Engineer: The target is a GntR family transcriptional regulator from Bacillaceae, with this sequence: MWIHLNNEDDRPLYVQIKDQIIRDIVNGAITPGEELPSIRRLAVEAKTSVITIKRAYQDLENEGYIITKRGKGSFVKKTVNNQEYERNKALFFRDTESLIQKGRRLKLSDTDMKQIIIEMLEKRGDSNGKHS

The starting design is a 93-residue minibinder: SSIAPIISDYVDELQRIVRSGNVSEEAKKRFREVLNKLFSIIENVDLREVFPDDDDEDIINFLDVILKAVKEYMPGLYEEKKKIIDELKKKVQ

The predicted pose of the binder on its target:
Amino acid sequence: MWIHLNNEDDRPLYVQIKDQIIRDIVNGAITPGEELPSIRRLAVEAKTSVITIKRAYQDLENEGYIITKRGKGSFVKKTVNNQEYERNKALFFRDTESLIQKGRRLKLSDTDMKQIIIEMLEKRGDSNGKHS
Amino acid sequence: SSIAPIISDYVDELQRIVRSGNVSEEAKKRFREVLNKLFSIIENVDLREVFPDDDDEDIINFLDVILKAVKEYMPGLYEEKKKIIDELKKKVQ
């Protein structure tokens, strides 16, 4: 597993490490049931502390990507989460089809609908509130 | 509230500044500020109580990470901080 920390990324190191591992799980570079590197080995490779890696692994476990087996290490969670993710994605796809159909009945262009969706997604990640 | 996340966040920020390669006066000032806050805490606490789930080797590794950041970014502070870190390591055993 390669951990490459971006020198211009201002996010905390443990967040960057967590997100790279998530990307590898999602794209299949680390498969269900596969063991993650030991915390000490990854700390050396990422050039950070064992405590930082422990924090990243704890977050991965709390978010449902891995499970820690006492005395054995940390492993990518198996199967049930993949099925649930694919089901949730299919449900989202269906709801989006319905939303697009409604938007067309309201005479919104495809461009308008795209912009609205982008704004909603960015507003959640960039909500500063508001008061003017 | 727990001191462990506060210490960890300061060390994370020191490392991010080093890795950024930013040597502006603002970055240097920030590094010194974070370093001073970090040392004001770690010199006055029992690190084994702060990190009770971490063995002595992991805590020593954490201290070495701090010292490496100082050596790389502000080597003029290295000997001073090394003396302090070496004393902290003795307390951790």

Where does it sit on the target?

Analyst: All structures and effects on binding here are computed, not measured. The site combines a stretch including target Leu5, Pro12 and Leu13 with a patch around Ser49, Val50 and Ile51, bordered by the positively charged Arg40, Lys54 and Arg55. The binder's first helix covers the former and reaches target Thr48 and Arg55, while its third helix lies against the patch.

Engineer: Would swapping the starting design for the Phe62 to His variant improve our hit?

Analyst: No, it's predicted to be a lateral change. In the third helix, Phe62 rests against target Ser49 and Ile51, whereas histidine meets Val50 and Ile51. Either ring seems acceptable here, although some first-helix contacts rearrange. The starting design remains the current lead.

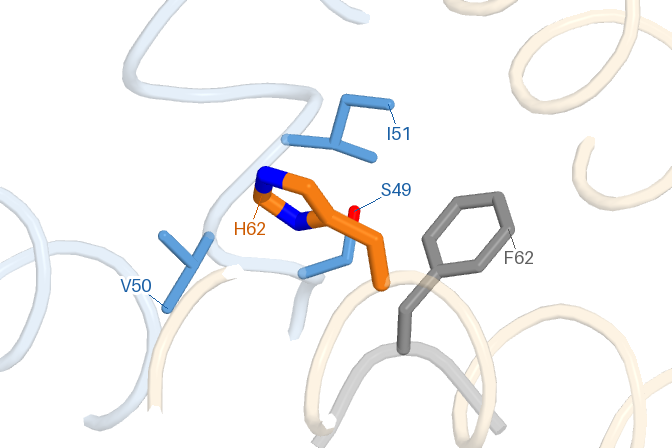
Phe62 to His, with the old side chain in gray, the new one in orange and target Ser49, Val50 and Ile51 in blue. In every panel, a dashed line is a polar contact in that particular model; the description keeps to bonds found in a majority of the models.

Engineer: Briefly, what do Asp58 to Glu and Asn61 to Asp together do to binding?

Analyst: They have no appreciable predicted effect. Both are in the third helix. Glu58 keeps the aspartate's salt bridges to target Arg40 and Lys54, and Asp61 keeps the hydrogen bond to the backbone of target Val50. The chemistry changes little, and the pair isn't carried forward.

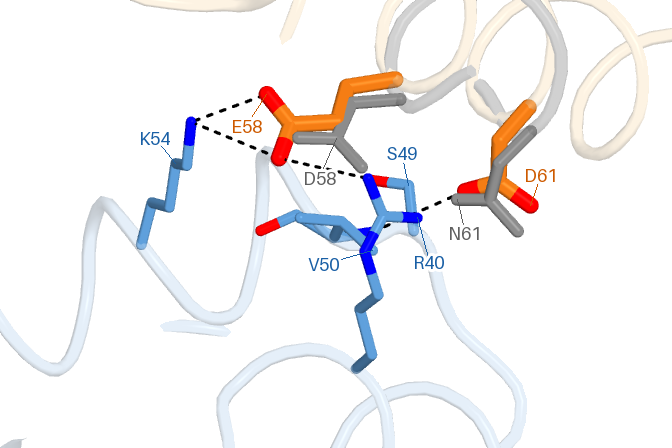
Asp58 to Glu and Asn61 to Asp, with target Arg40, Ser49, Val50 and Lys54.

Engineer: Does Lys68 to Glu reduce the binder's affinity?

Analyst: No, predicted affinity increases. Neither side chain at this third-helix position makes lasting contact with the target, so contacts don't explain the gain. Replacing a positive charge with a negative one may suit the basic site at a distance. The mutation joins the current lead.

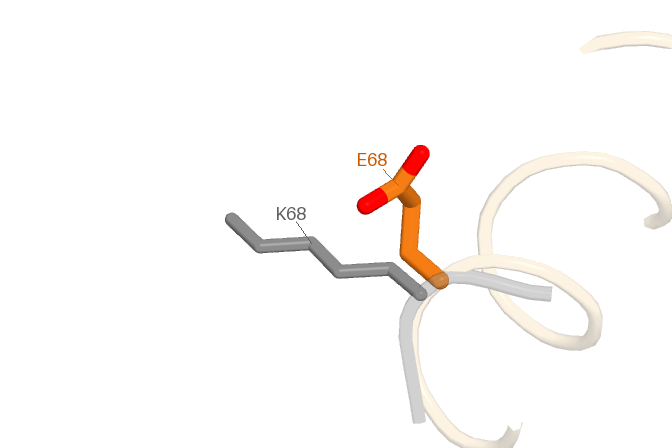
Lys68 to Glu, with no target residue near enough to draw.

Engineer: Does binding survive Phe51 to Ala plus Asp58 to Glu intact?

Analyst: Yes, and it's predicted to improve greatly. The binder's loop residue Phe51 leans on target Ile51, a contact alanine gives up. Glu58 keeps the salt bridge to target Arg40 but loses that to Lys54.

The binder also shifts, bringing its Ser2, Ile3 and Ser8 against target Gln58, Ile51 and Arg55, respectively, while its Gln15 and Arg16 shed some contacts. Removing the bulky ring may allow a better fit, but this step can't separate the mutations. Both enter the current lead.

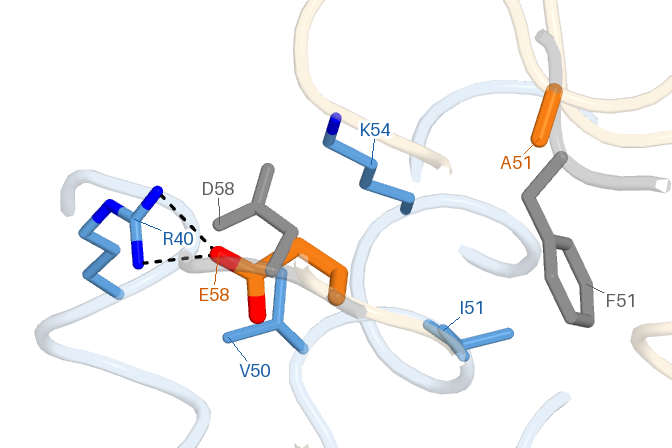
Phe51 to Ala and Asp58 to Glu, with target Arg40, Val50, Ile51 and Lys54.

Engineer: How does Glu58 to Trp fare compared with the current lead?

Analyst: It fares far worse in the predictions. Tryptophan lies against target Arg40 and Val50 but can't form glutamate's salt bridge to that arginine. Extra bulk appears to be a poor substitute for charge, so Glu58 stays.

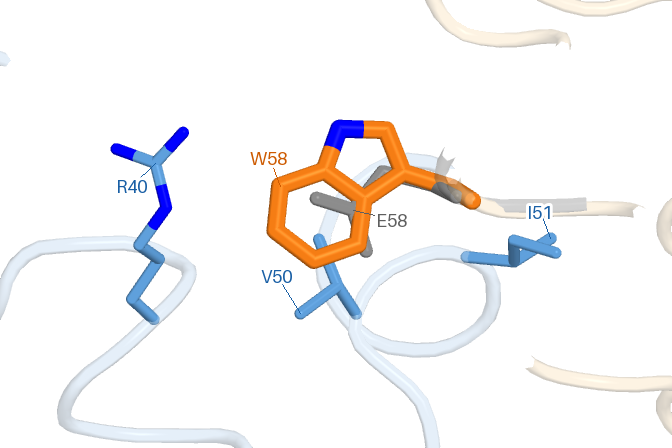
Glu58 to Trp, with target Arg40, Val50 and Ile51.

Engineer: If we introduce Val11 to Leu, should we expect the binder to improve?

Analyst: No, expect a steep decline. Both side chains reach target Ile51 from the first helix. With leucine, however, binder Ser8, Gln15 and Arg19 lose contacts with target Arg55, Ser49 and Leu13, respectively. The longer side chain may nudge the helix out of place. Val11 stays.

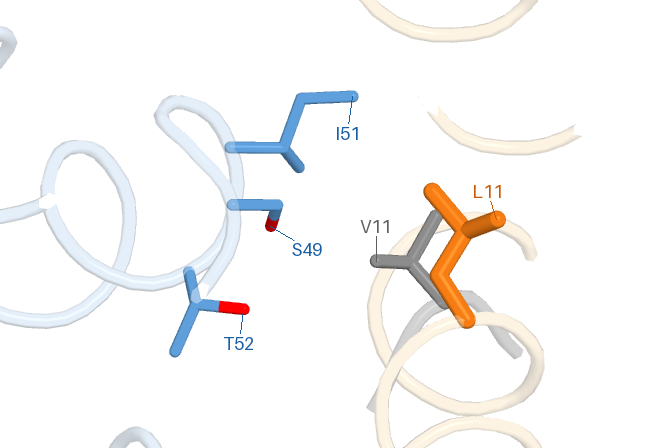
Val11 to Leu, with target Ser49, Ile51 and Thr52.

Engineer: Would swapping the current lead for the Asn61 to Asp variant improve our hit?

Analyst: Yes, an improvement is predicted. In this pose, neither residue holds a contact with the target. Elsewhere, binder Glu58 gains a salt bridge to target Lys54, while binder Ser2, Asp12 and Gln15 lose some contacts. Added negative charge near a basic surface may help. The same mutation was part of a neutral pair earlier, so its value may depend on the surrounding design. Asp61 is carried forward.

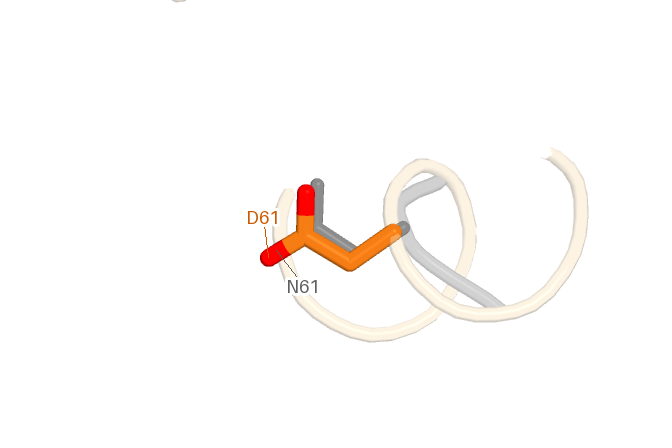
Asn61 to Asp, with no target residue within drawing range.

Engineer: Briefly, what does Val23 to Asp do to binding?

Analyst: It severely impairs predicted binding. Val23 sits in a binder loop without a persistent target contact, yet the variant can't be placed reliably on the target. Contacts don't explain this, though a charge here might disturb the binder's own fold. Val23 stays.

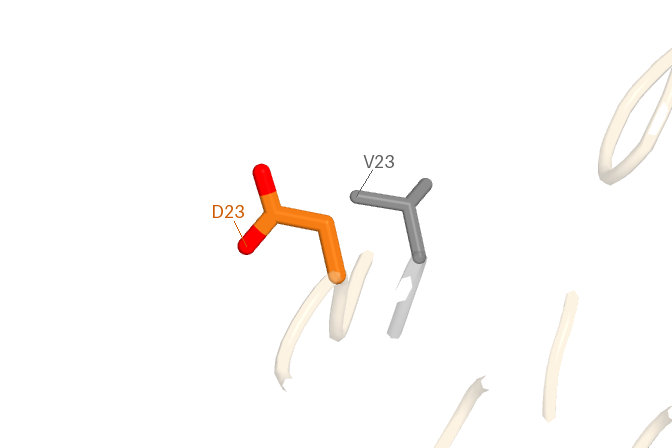
Val23 to Asp, with no target residue close enough to show.

Engineer: Does Gln15 to Ser reduce affinity?

Analyst: Yes, predicted affinity falls sharply. From the first helix, Gln15 rests on target Leu13 and hydrogen bonds to Thr48, Thr52 and the backbone of Ser49, linking both parts of the site. Serine only grazes Leu13. It is polar too, but probably too short to reach those partners, so Gln15 stays.

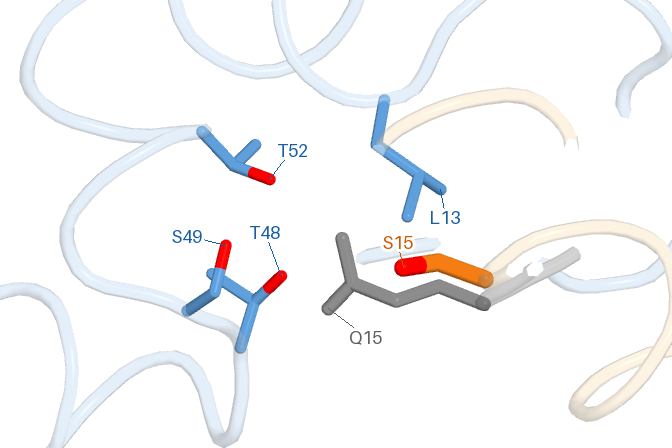
Gln15 to Ser, with target Leu13, Thr48, Ser49 and Thr52.

Engineer: Does binding survive Ser8 to Tyr plus Arg19 to Thr intact?

Analyst: No, it's predicted to weaken greatly. In the current lead's first helix, Ser8 hydrogen bonds to target Arg55, while Arg19 hydrogen bonds to target Asn7 and the Leu5 backbone and lies against Leu13. The variant has no dependable pose. Tyrosine may crowd the interface, or threonine may lack the reach, but neither can be singled out. Both are dropped.

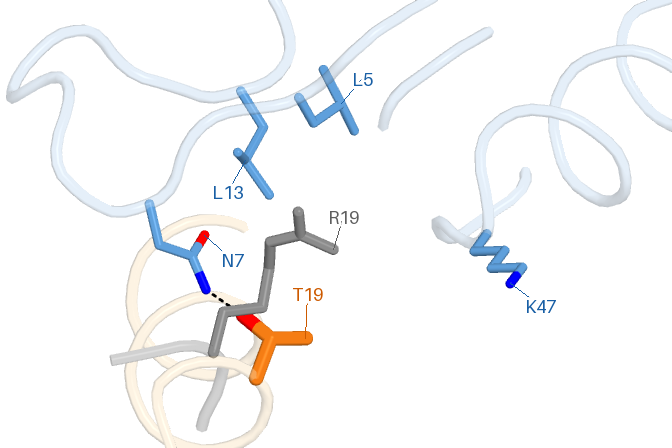
Arg19 to Thr, with target Leu5, Asn7, Leu13 and Lys47.

Engineer: How does Arg16 to Lys compare with the current lead?

Analyst: It's predicted to fare about equally. Lysine preserves this first-helix position's contact with target Leu13 and adds hydrogen bonds to the backbone of target Asp9 and Arg11, without evident benefit. Either long, positive side chain seems to serve, and Arg16 is retained.

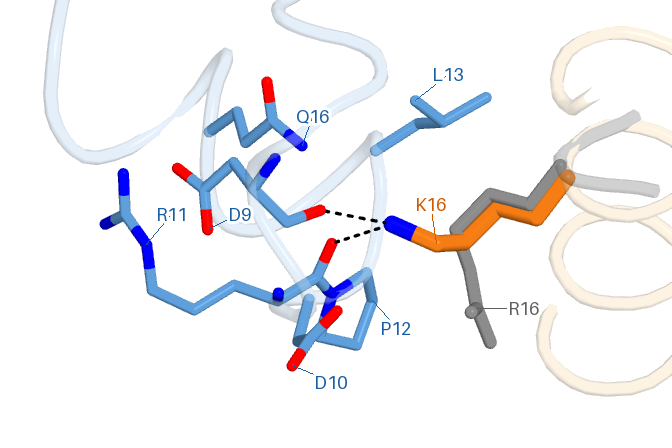
Arg16 to Lys, with target Asp9, Asp10, Arg11, Pro12, Leu13 and Gln16.

Engineer: If we introduce Asp9 to Gln and Asp12 to Trp, should we expect improvement?

Analyst: No, expect a large decline. On the first helix, Asp9 forms a salt bridge with target Arg55 and a hydrogen bond with Tyr14. Binder Asp12 fits against target Pro12 and Tyr14 and hydrogen bonds to the Leu13 backbone. No trustworthy placement emerges for the variant. Lost charge, added bulk or both could be responsible, and the aspartates stay.

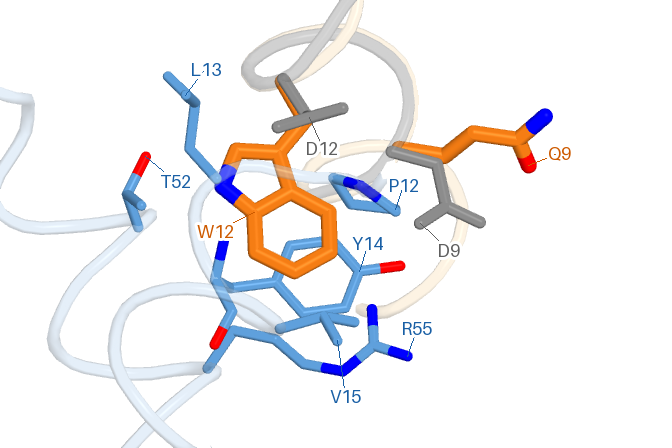
Asp9 to Gln and Asp12 to Trp, with the variant laid onto the earlier design's pose beside target Pro12, Leu13, Tyr14 and Arg55.

Engineer: Would a variant with Asp12 to Pro and Arg16 to Leu improve our hit?

Analyst: No, it's a major predicted setback, and the binder's position becomes uncertain. Proline can't reproduce Asp12's hydrogen bond to the target Leu13 backbone and may distort the first helix. Leucine also replaces an arginine that touches that same target residue, so the blame can't be assigned to proline alone. Neither is kept.

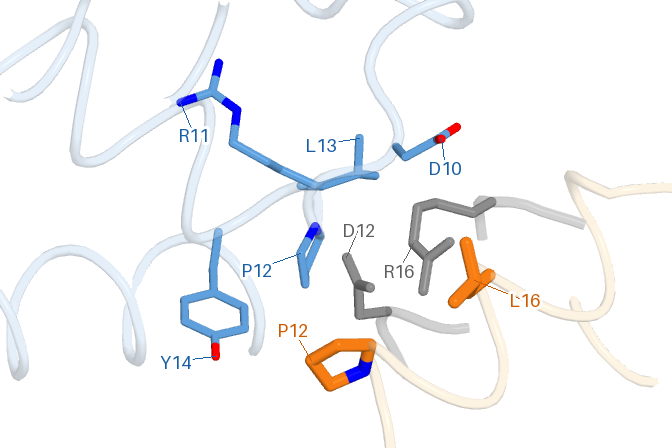
Asp12 to Pro and Arg16 to Leu, with target Asp10, Arg11, Pro12, Leu13 and Tyr14.

Engineer: Briefly, what about Glu58 to Asn and binding?

Analyst: It impairs modelled binding. Asparagine still touches target Val50 and Ile51, but trades the salt bridge with Lys54 for a hydrogen bond to Arg40. Together with the tryptophan step, this suggests that negative charge matters here. Glu58 stays.

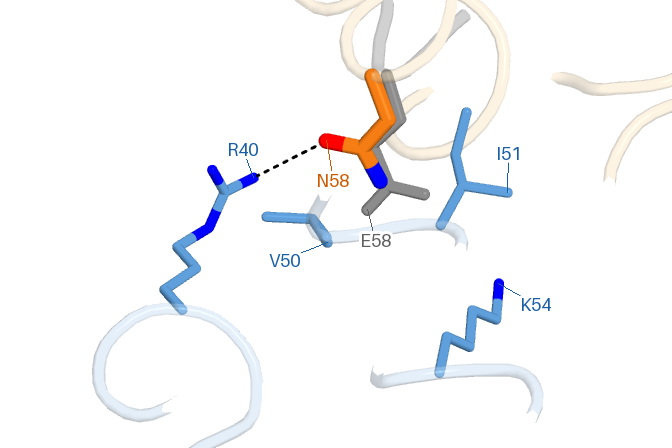
Glu58 to Asn, with target Arg40, Val50, Ile51 and Lys54.

Engineer: Does Ser2 to Asn reduce affinity?

Analyst: Yes, computed affinity drops a great deal. Ser2, in the loop at the binder's amino terminus, only brushes target Gln58, and asparagine finds no regular partner. So small a contact change doesn't account for so large a loss. Ser2 stays.

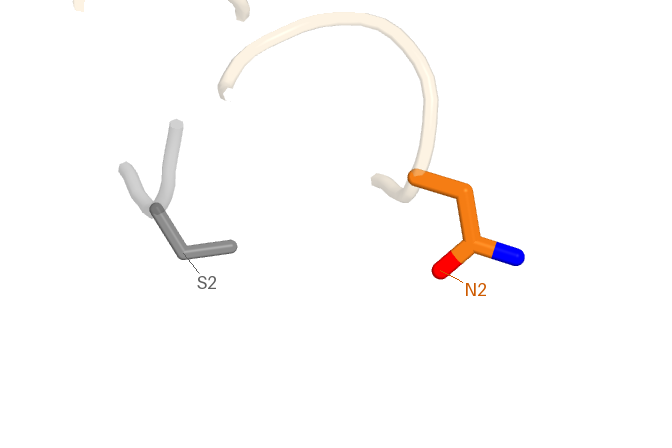
Ser2 to Asn, with the old binder laid onto the new pose and no target residue near enough to draw.

Engineer: Does binding survive Val11 to Phe intact?

Analyst: No, it's expected to weaken drastically. Valine sits against target Ile51, whereas the phenylalanine variant has no convincing pose. Leucine also does badly here, which suggests that the space is too tight for a larger hydrophobic side chain. Val11 stays.

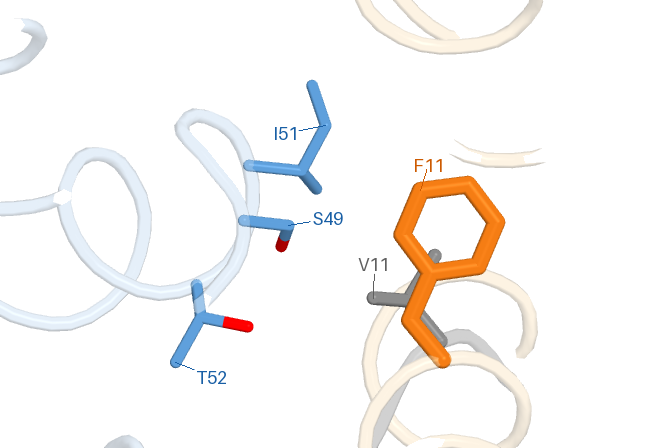
Val11 to Phe, with target Ser49, Ile51 and Thr52.

Engineer: How does Gln15 to Phe with Arg19 to Met fare against the current lead?

Analyst: It's predicted to fare far worse, with no reliable arrangement on the target. These hydrophobic side chains can't replace Gln15's hydrogen bonds around target Thr48 and Thr52, or those of Arg19's side chain around target Leu5 and Asn7. That plausibly explains the loss, though each mutation's share is unknown. Neither is adopted.

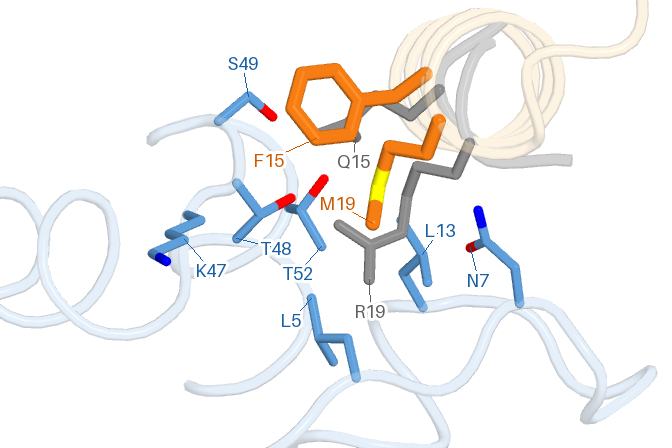
Gln15 to Phe and Arg19 to Met, with target Leu5, Asn7, Leu13, Thr48, Ser49 and Thr52.

Engineer: Which design comes out best overall?

Analyst: The one carrying Phe51 to Ala, Asp58 to Glu, Asn61 to Asp and Lys68 to Glu. It's predicted to bind far better than the start, with a confidently modelled interface. Its sequence is: SSIAPIISDYVDELQRIVRSGNVSEEAKKRFREVLNKLFSIIENVDLREVAPDDDDEEIIDFLDVILEAVKEYMPGLYEEKKKIIDELKKKVQ

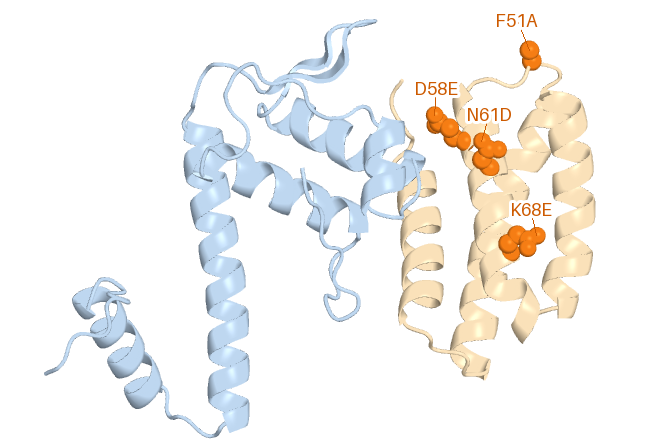
The final complex, with the target in pale blue, the binder in pale orange and side chains that differ from the start as orange spheres.

Engineer: What does this target want from a binder?

Analyst: The predictions favor a first helix with well-placed polar side chains: Asp9 facing target Arg55, Asp12 at the Leu13 backbone, Gln15 reaching Thr48, Ser49 and Thr52, and Arg19 reaching Leu5 and Asn7. Of those binder positions, only 15 is tested alone. Binder position 16 accepts arginine or lysine.

Around target Ile51, the favored design has a compact Val11 alongside binder Ile3 and Ile59. Its third helix presents Asp55 and Glu58 to target Lys54, and acids at binder positions 61 and 68 help without steady contact. Alanine at binder position 51 is favored in combination with Glu58, and position 62 tolerates phenylalanine or histidine, at least in the starting design.

The predictions argue against enlarging the binder's Val11, shortening Gln15, removing the charge at 58, or trading the first helix's polar contacts for hydrophobic residues or proline. They also favor keeping Ser2 and Val23, even though these have little or no contact with the target.